A tryptophan sits at the heart of this site, its broad, flat ring offering a binder a large greasy surface among methionines, leucines and a phenylalanine. It belongs to a PrgI family protein from Asticcacaulis, whose helices form most of the site. Charged and polar residues lie around the greasy ones, so a binder has to match both kinds of surface.

Target sequence: MTARVTIDQAIQKARMTVHMPATCIMFAAWGQALILVPSGQLPQVFLFMSMAVAVSGWPLAWLYRAWMTPRWKLWAYAGAGNVQQMKDAAIVAKVIGPDGGFSEKSEICSKEMRAQILRLEGRA

The binder is a 68-residue minibinder whose two helices both lie against the target.

Starting binder: QEEEKYFKKIFIPMIAEEIQKLEAALARLRRRRRRSGSREEREQLRILEILLEFHLEYLEEQLEIFRQ

Folding the sequences together gives this model.
């Protein structure tokens, strides 16, 4: 049973495919506001619009992470030589949340995908 | 290894710089709110300060993830 994916490779993949794009969503949403709002040069209507766009970055980044995390789990566990070791390392690196936490409960995936993830983790 | 080098040389410093810009923006907004004579302006500025403070917390959390 030879591992196809190392733990370091999997964790870096999570950073690149899950967390970096979520952070880029935040940069795009907040980048324009950080330039415009402190300047004081916008009419009040556009200031409000700018802040509404910025605030939307939080739910969008959260939704992206919620959607991508279970897909990363399936990929990582399928290639892992030891799924529990992979999972524990991912939790320590903070790329996934602990069992039963808000992050896991908020993951967006089908019932079938959830069952496969839990089976690979030995929890179902 | 190329991805880890990119994170340490480019992405992590970029987030750290954004945090510094955000702290500077907060300082400017707090000064403007303290000097404002209008209650409406002070309330609007306080809302903006609160939102920027939440964004700062988010960036600090993300920086922790990438530095591990």
């Amino acid at each position: 049973m030879t591992a196809r994916v190392t733990i370091d490779q999997a964790i870096q993949k999570a950073r690149m495919t899950v967390h970096m794009p979520a952070t880029c969503i935040m940069f795009a949403a907040w980048g324009q506001a950080l330039i415009l709002v402190p300047s004081g040069q916008l009419p009040q209507v556009f200031l409000f619009m700018s802040m509404a766009v910025a605030v939307s970055g939080w739910p969008l980044a959260w939704l992206y992470r919620a959607w991508m995390t279970p897909r990363w789990k399936l990929w990582a566990y399928a290639g892992a030589g030891n799924v529990q070791q992979m999972k524990d390392a991912a939790i320590v690196a903070k790329v996934i949340g602990p069992d039963g936490g808000f992050s896991e409960k908020s993951e967006i995936c089908s019932k079938e995908m959830r069952a496969q993830i839990l089976r690979l983790e030995g929890r179902a | 290894q190329e991805e880890e080098k990119y994170f340490k040389k480019i992405f992590i410093p970029m987030i750290a710089e954004e945090i510094q810009k955000l702290e500077a923006a907060l300082a400017r907004l707090r000064r403007r709110r303290r000097r404002s004579g209008s209650r409406e302006e002070r309330e609007q500025l306080r809302i903006l300060e609160i939102l920027l403070e939440f964004h700062l917390e988010y960036l600090e959390e993300q920086l922790e993830i990438f530095r591990q």

The tryptophan is the target's W30. In the starting model, the binder's L52 and H55 pack on it from helix 2, while F7, F11 and F66 gather around the target's M20. Every structure and every effect on binding described here is computed, a reasonable estimate from a predictive model and not a measurement. Each trial changes one or two binder residues in the template, the best design so far, and a change is kept only if it is predicted to improve on that template.

The first trial is Y58→L, on helix 2, where the tyrosine packs on the target's M26. The swap is predicted to leave the complex about as stable as before, so the template stays as it is. L58 still packs on M26 and adds the target's W58, while the binder's I15 loses F27. Methionine is flexible and greasy, and it probably accepts an aromatic or an aliphatic partner equally well.

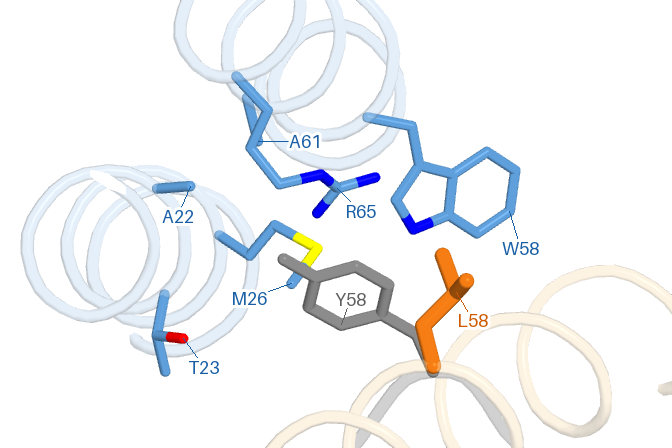
Binder swap Y58→L, with the old side chain in gray, the new one in orange and target residues including M26 and W58 in blue. Dashes in these pictures mark polar contacts in a single prediction; only those that persist from model to model count as bonds in the text.

The next trial joins L52→R + F54→Y, both on helix 2. L52 packs on the target's W30, and F54 on its W58. Together the swaps are predicted to destabilize the complex, and the template is unchanged. The model doesn't place the new side chains with confidence, so their contacts can't be read. A charge arriving beside a greasy patch is a plausible cost, but the pair leaves each swap's share unknown.

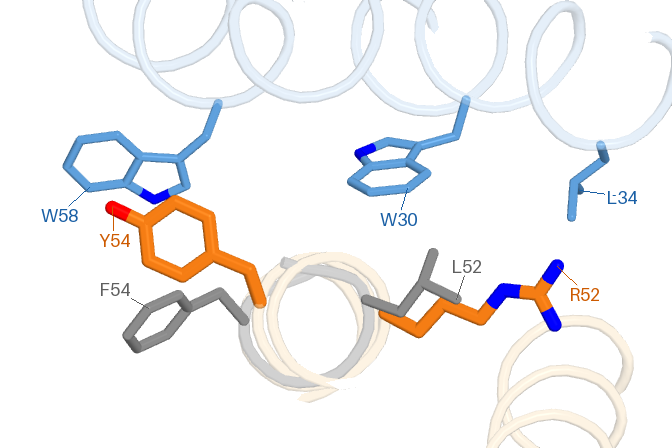
Binder swaps L52→R and F54→Y, shown with the target's W30, L34 and W58.

Trial three is H55→F + Q68→W. H55 packs on the target's M26 and W30; Q68, in the loop at the binder's end, packs on A93 and makes a hydrogen bond to R15 through its own backbone. The prediction is again a less stable complex, and neither swap is kept. With no trustworthy placement for either new residue, the contacts don't explain the loss.

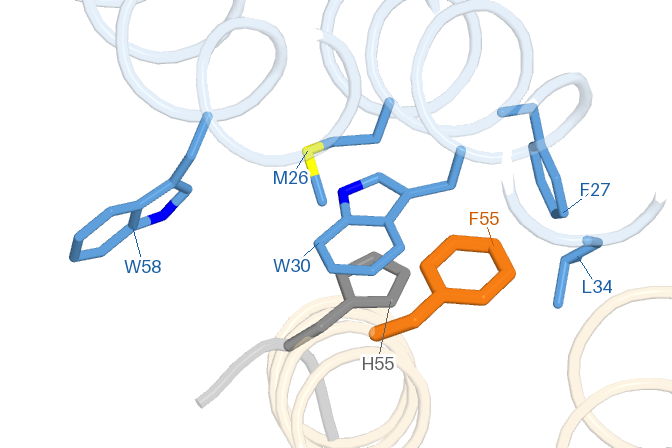
Binder swap H55→F, shown with target residues including M26, F27 and W30.

Trial four is K8→I, on helix 1, where the lysine has no lasting contact with the target. This single swap is predicted to stabilize the complex by a large margin, and I8 enters the template. The isoleucine packs on the target's Q12, R15 and M16. Nearby, the binder's E4 gains a salt bridge with K13 and a contact with M16, although F7 gives up R15 and M20. The likely reason is that a greasy side chain suits M16, and sits beside the positive R15 better than another positive charge does.

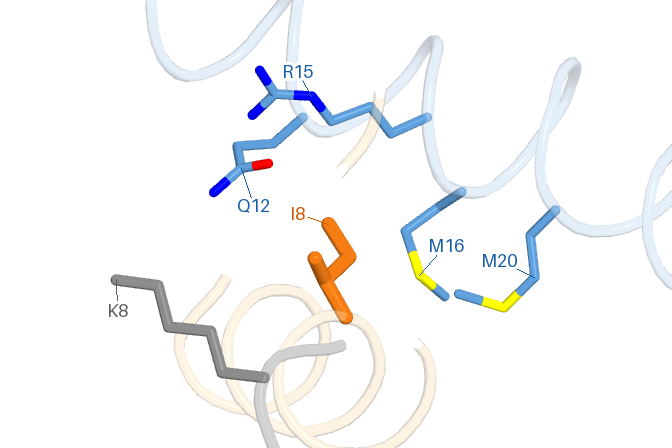
Binder swap K8→I, with the old binder laid onto the new pose and the target's Q12, R15, M16 and M20 drawn.

Trial five, L22→T, is also on helix 1, where the leucine only grazes the target's L34. The threonine is predicted to stabilize the complex, a plain gain, and T22 joins the template. It makes a firmer contact with L34, while the binder's R28 now packs on P38 and E64 on K94. A smaller side chain may simply fit better here, though these modest changes don't fully account for the result.

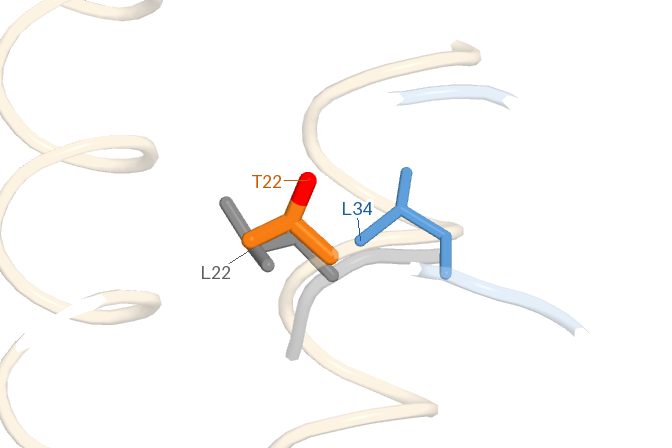
Binder swap L22→T, shown with the target's L34.

Trial six pairs E4→D + F11→K on helix 1. E4 holds the salt bridge with the target's K13 and packs on M16; F11 is wedged among M20, T23, C24 and F27. The pair is predicted to destabilize the complex severely, and the template stands. D4 has no lasting contact, and K11 keeps only T23. A charged side chain is probably a poor replacement for an aromatic ring in this greasy pocket, though the shorter acid at position 4 may share the blame.

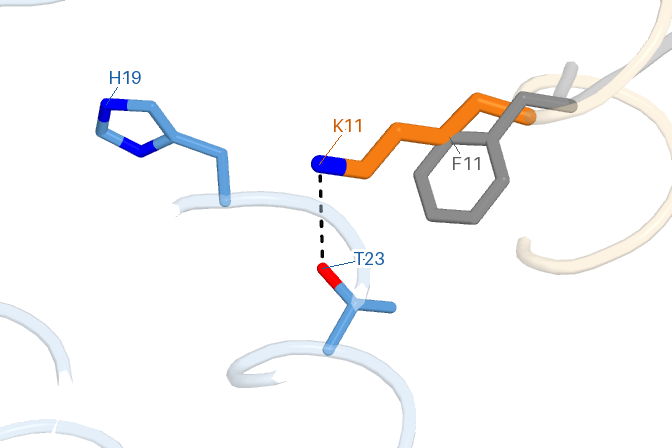
Binder swap F11→K, with the old binder laid onto the new pose and the target's H19 and T23 drawn.

In trial seven, K5→Q + R28→T, two positive charges leave helix 1. K5 forms a salt bridge with the target's D8 and packs on Q12, while R28 packs on P38. The computed stability hardly moves, and the template is retained. Q5 is left with a marginal touch on Q12, yet T28 still packs on P38. The salt bridge to D8 may be worth little, as water often offsets such pairs, though two swaps together could also hide opposing effects.

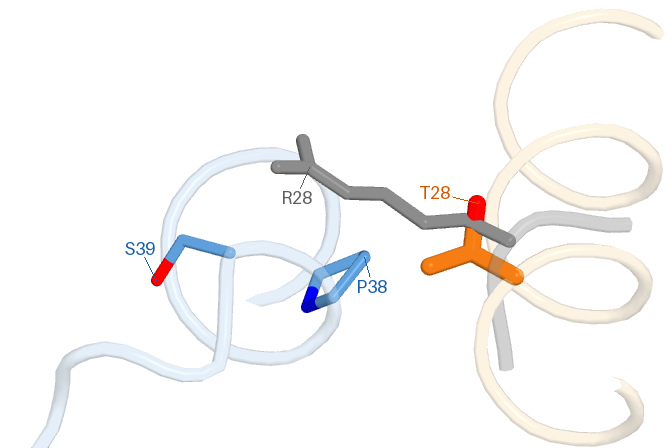
Binder swap R28→T, shown with the target's P38 and S39.

Trial eight returns to position 11 with F11→E alone, so any effect belongs to this one swap. The phenylalanine still packs on the target's M20, T23, C24 and F27. Glutamate there is predicted to destabilize the complex by a large margin, and F11 stays. E11 touches only M20, and the E4 salt bridge with K13 disappears as well. A negative charge most likely pays a heavy price for sitting among greasy neighbors.

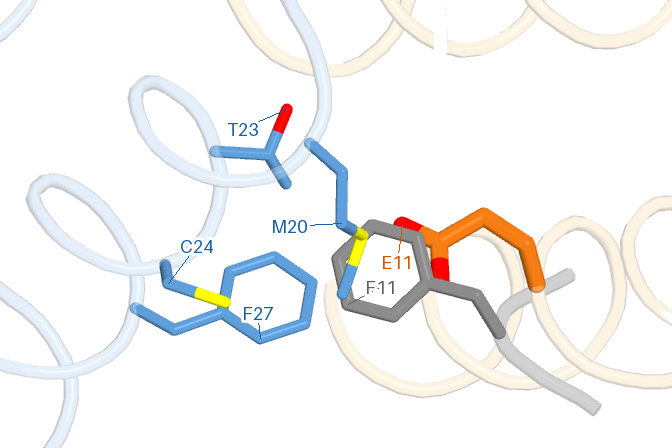
Binder swap F11→E, shown with the target's M20, T23, C24 and F27.

Trial nine combines K5→Y + F11→L. K5 has its salt bridge with the target's D8 and its contact with Q12, and F11 its four partners. The result is predicted to be far less stable, and the template is not altered. Y5 keeps Q12 but loses D8; L11 keeps only M20. Leucine is greasy but smaller than phenylalanine and lacks its ring, which may leave the pocket underfilled, though Y5 could contribute to the loss.

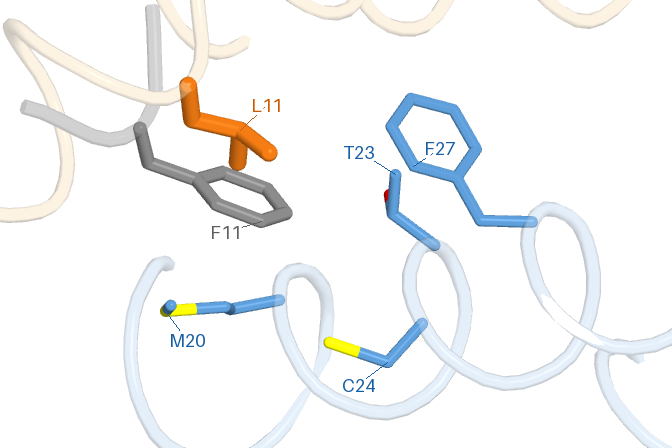
Binder swap F11→L, shown with the target's M20, T23, C24 and F27.

Trial ten, T22→M, puts a long greasy side chain where the threonine packs on the target's L34. It is predicted to destabilize the complex, so T22 remains. M22 actually reaches both W30 and L34, and H55 gains a hydrogen bond to W30, while A25 loses P38. The contacts alone would not foretell this result. Since both leucine and methionine rank below threonine here, extra greasy length may be unwelcome at this position.

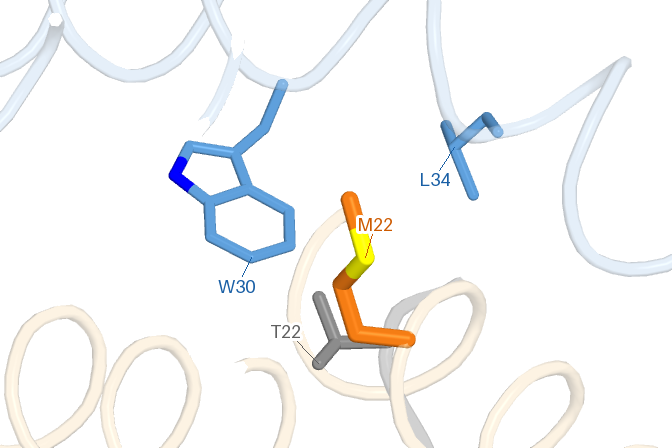
Binder swap T22→M, shown with the target's W30 and L34.

Trial eleven changes two neighbors on helix 2, L51→I + L52→F. L51 packs on the target's M51, V55 and W58, and L52 on W30. The pair is predicted to stabilize the complex, a plain improvement, and both swaps enter the template. F52 now packs on W30, L34, V37 and M51, while I51 packs on W30 and M51. The larger aromatic ring probably covers more of the greasy patch, but no trial separates its effect from that of I51.

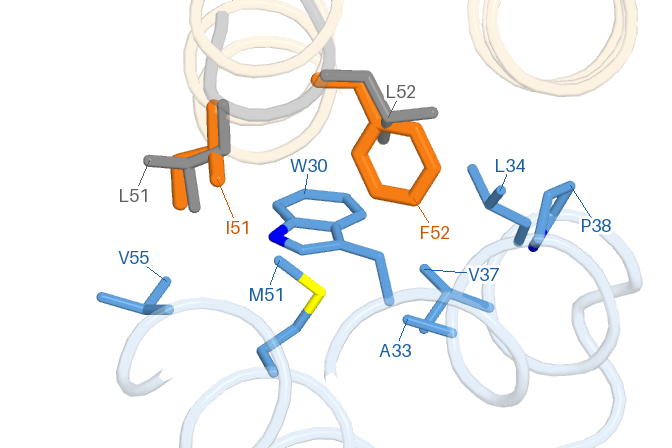
Binder swaps L51→I and L52→F, shown with target residues including W30, L34, V37 and M51.

Trial twelve is F66→M, near the end of helix 2, where the phenylalanine packs on the target's R15, H19 and M20. The predicted stability is essentially the same, and F66 is kept. M66 touches the same three residues. A long, flexible methionine can evidently stand in for the ring in the model, which suggests that greasy reach matters more here than aromaticity.

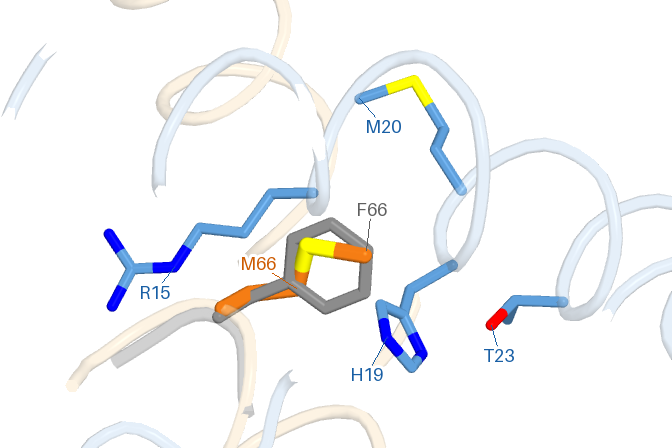
Binder swap F66→M, shown with the target's R15, H19, M20 and T23.

Trial thirteen is L29→Y + F66→W. L29, on helix 1, packs on the target's P38, and F66 has the three partners just described. This pair is predicted to destabilize the complex greatly, leaving the template in place. Y29 packs on V37 and P38, and its side chain hydrogen-bonds to the backbone of V37; W66 trades H19 for M16. Elsewhere, E4 loses its salt bridge with K13. One or both of the bulkier side chains may disturb the fit, but the two can't be told apart.

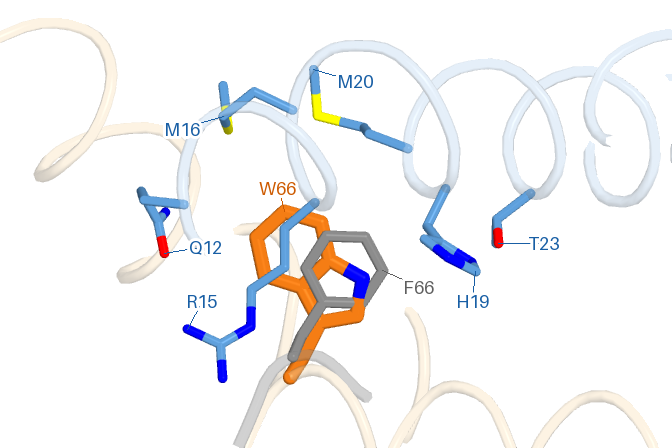
Binder swap F66→W, shown with target residues including R15, M16, H19 and M20.

Trial fourteen is E18→M + L29→A, both on helix 1. E18 packs on the target's F27, and L29 on P38. The complex is predicted to become much less stable, and neither swap is carried forward. M18 spreads over F27, W30, G31 and L34, but A29 has no lasting contact, and the E4 salt bridge with K13 is lost again. Alanine is probably too small to replace leucine against P38, though M18 may also do harm despite its added contacts.

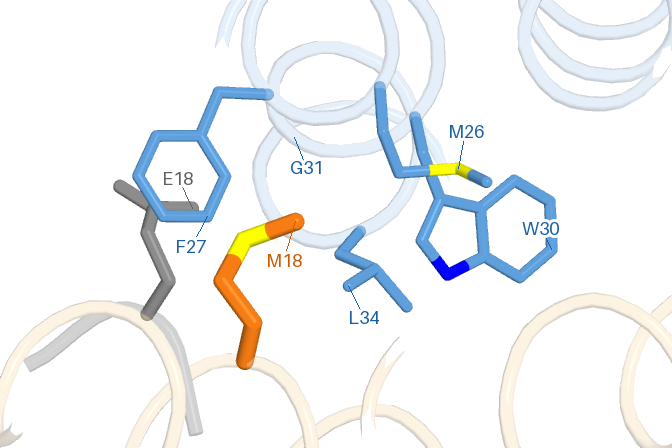
Binder swap E18→M, shown with the target's M26, F27, W30, G31 and L34.

Trial fifteen is L48→I on helix 2, where the leucine packs on the target's V37 and M51. The prediction shows no real change, and L48 stays. I48 keeps both partners and adds L47. The two side chains are equally greasy and nearly the same size, so their near equivalence is unsurprising.

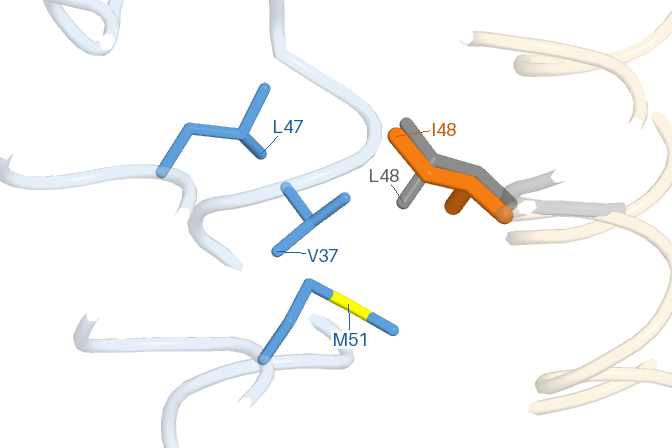
Binder swap L48→I, shown with the target's V37, L47 and M51.

Trial sixteen is F11→L + M14→A on helix 1. F11 packs on the target's M20, T23, C24 and F27, and M14 also packs on F27. Together they are predicted to destabilize the complex, and the template holds. L11 again keeps only M20, while A14 still touches F27. Lost greasy bulk is the likely cause, although the shares of the two swaps remain unknown.

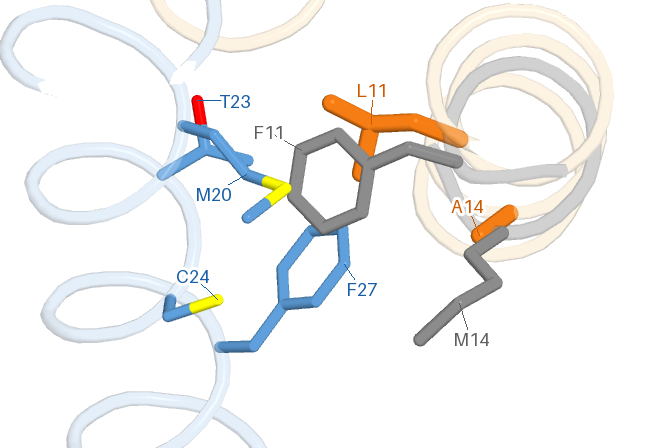
Binder swaps F11→L and M14→A, shown with the target's M20, T23, C24 and F27.

The best design is therefore the template set in trial eleven, which differs from the start by K8→I, L22→T, L51→I and L52→F. It is predicted to bind far better than the starting binder.

Best design: QEEEKYFIKIFIPMIAEEIQKTEAALARLRRRRRRSGSREEREQLRILEIIFEFHLEYLEEQLEIFRQ

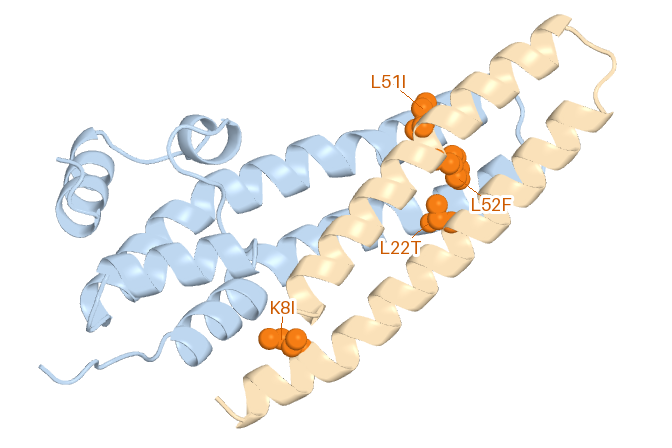
The whole complex of the best design, with the target in pale blue, the binder in pale orange and the side chains that differ from the start as orange spheres.

What the predictions favor for this target is a greasy core with well-chosen edges. The clearest demand is at binder position 11, where phenylalanine packs among M20, T23, C24 and F27. Glutamate alone is very costly there, and lysine and leucine both appear only in pairs that lose stability. Position 8 wants a greasy side chain such as isoleucine against M16 and R15, not a lysine. Position 52, facing W30, L34, V37 and M51, seems to favor a large aromatic, with isoleucine beside it at 51, though those two were tested only together; arginine at 52 belongs to a losing pair.

Size matters as well. Position 22, near L34, does best with the small threonine, and leucine at 29, against P38, is worth keeping, since tyrosine and alanine there both come in pairs that fare much worse. Other greasy positions are more forgiving: leucine serves as well as tyrosine at 58, isoleucine as well as leucine at 48, and methionine as well as phenylalanine at 66, where tryptophan is a doubtful choice.

At the edge, E4 is worth keeping for its salt bridge with K13, although its own value was never isolated, while K5 and R28 look replaceable when changed together to glutamine and threonine. Above all, avoid placing charge in the pocket around M20 and F27, and don't assume that more contacts mean tighter binding: methionine at 22 gains a contact with W30 and is still predicted to weaken the complex.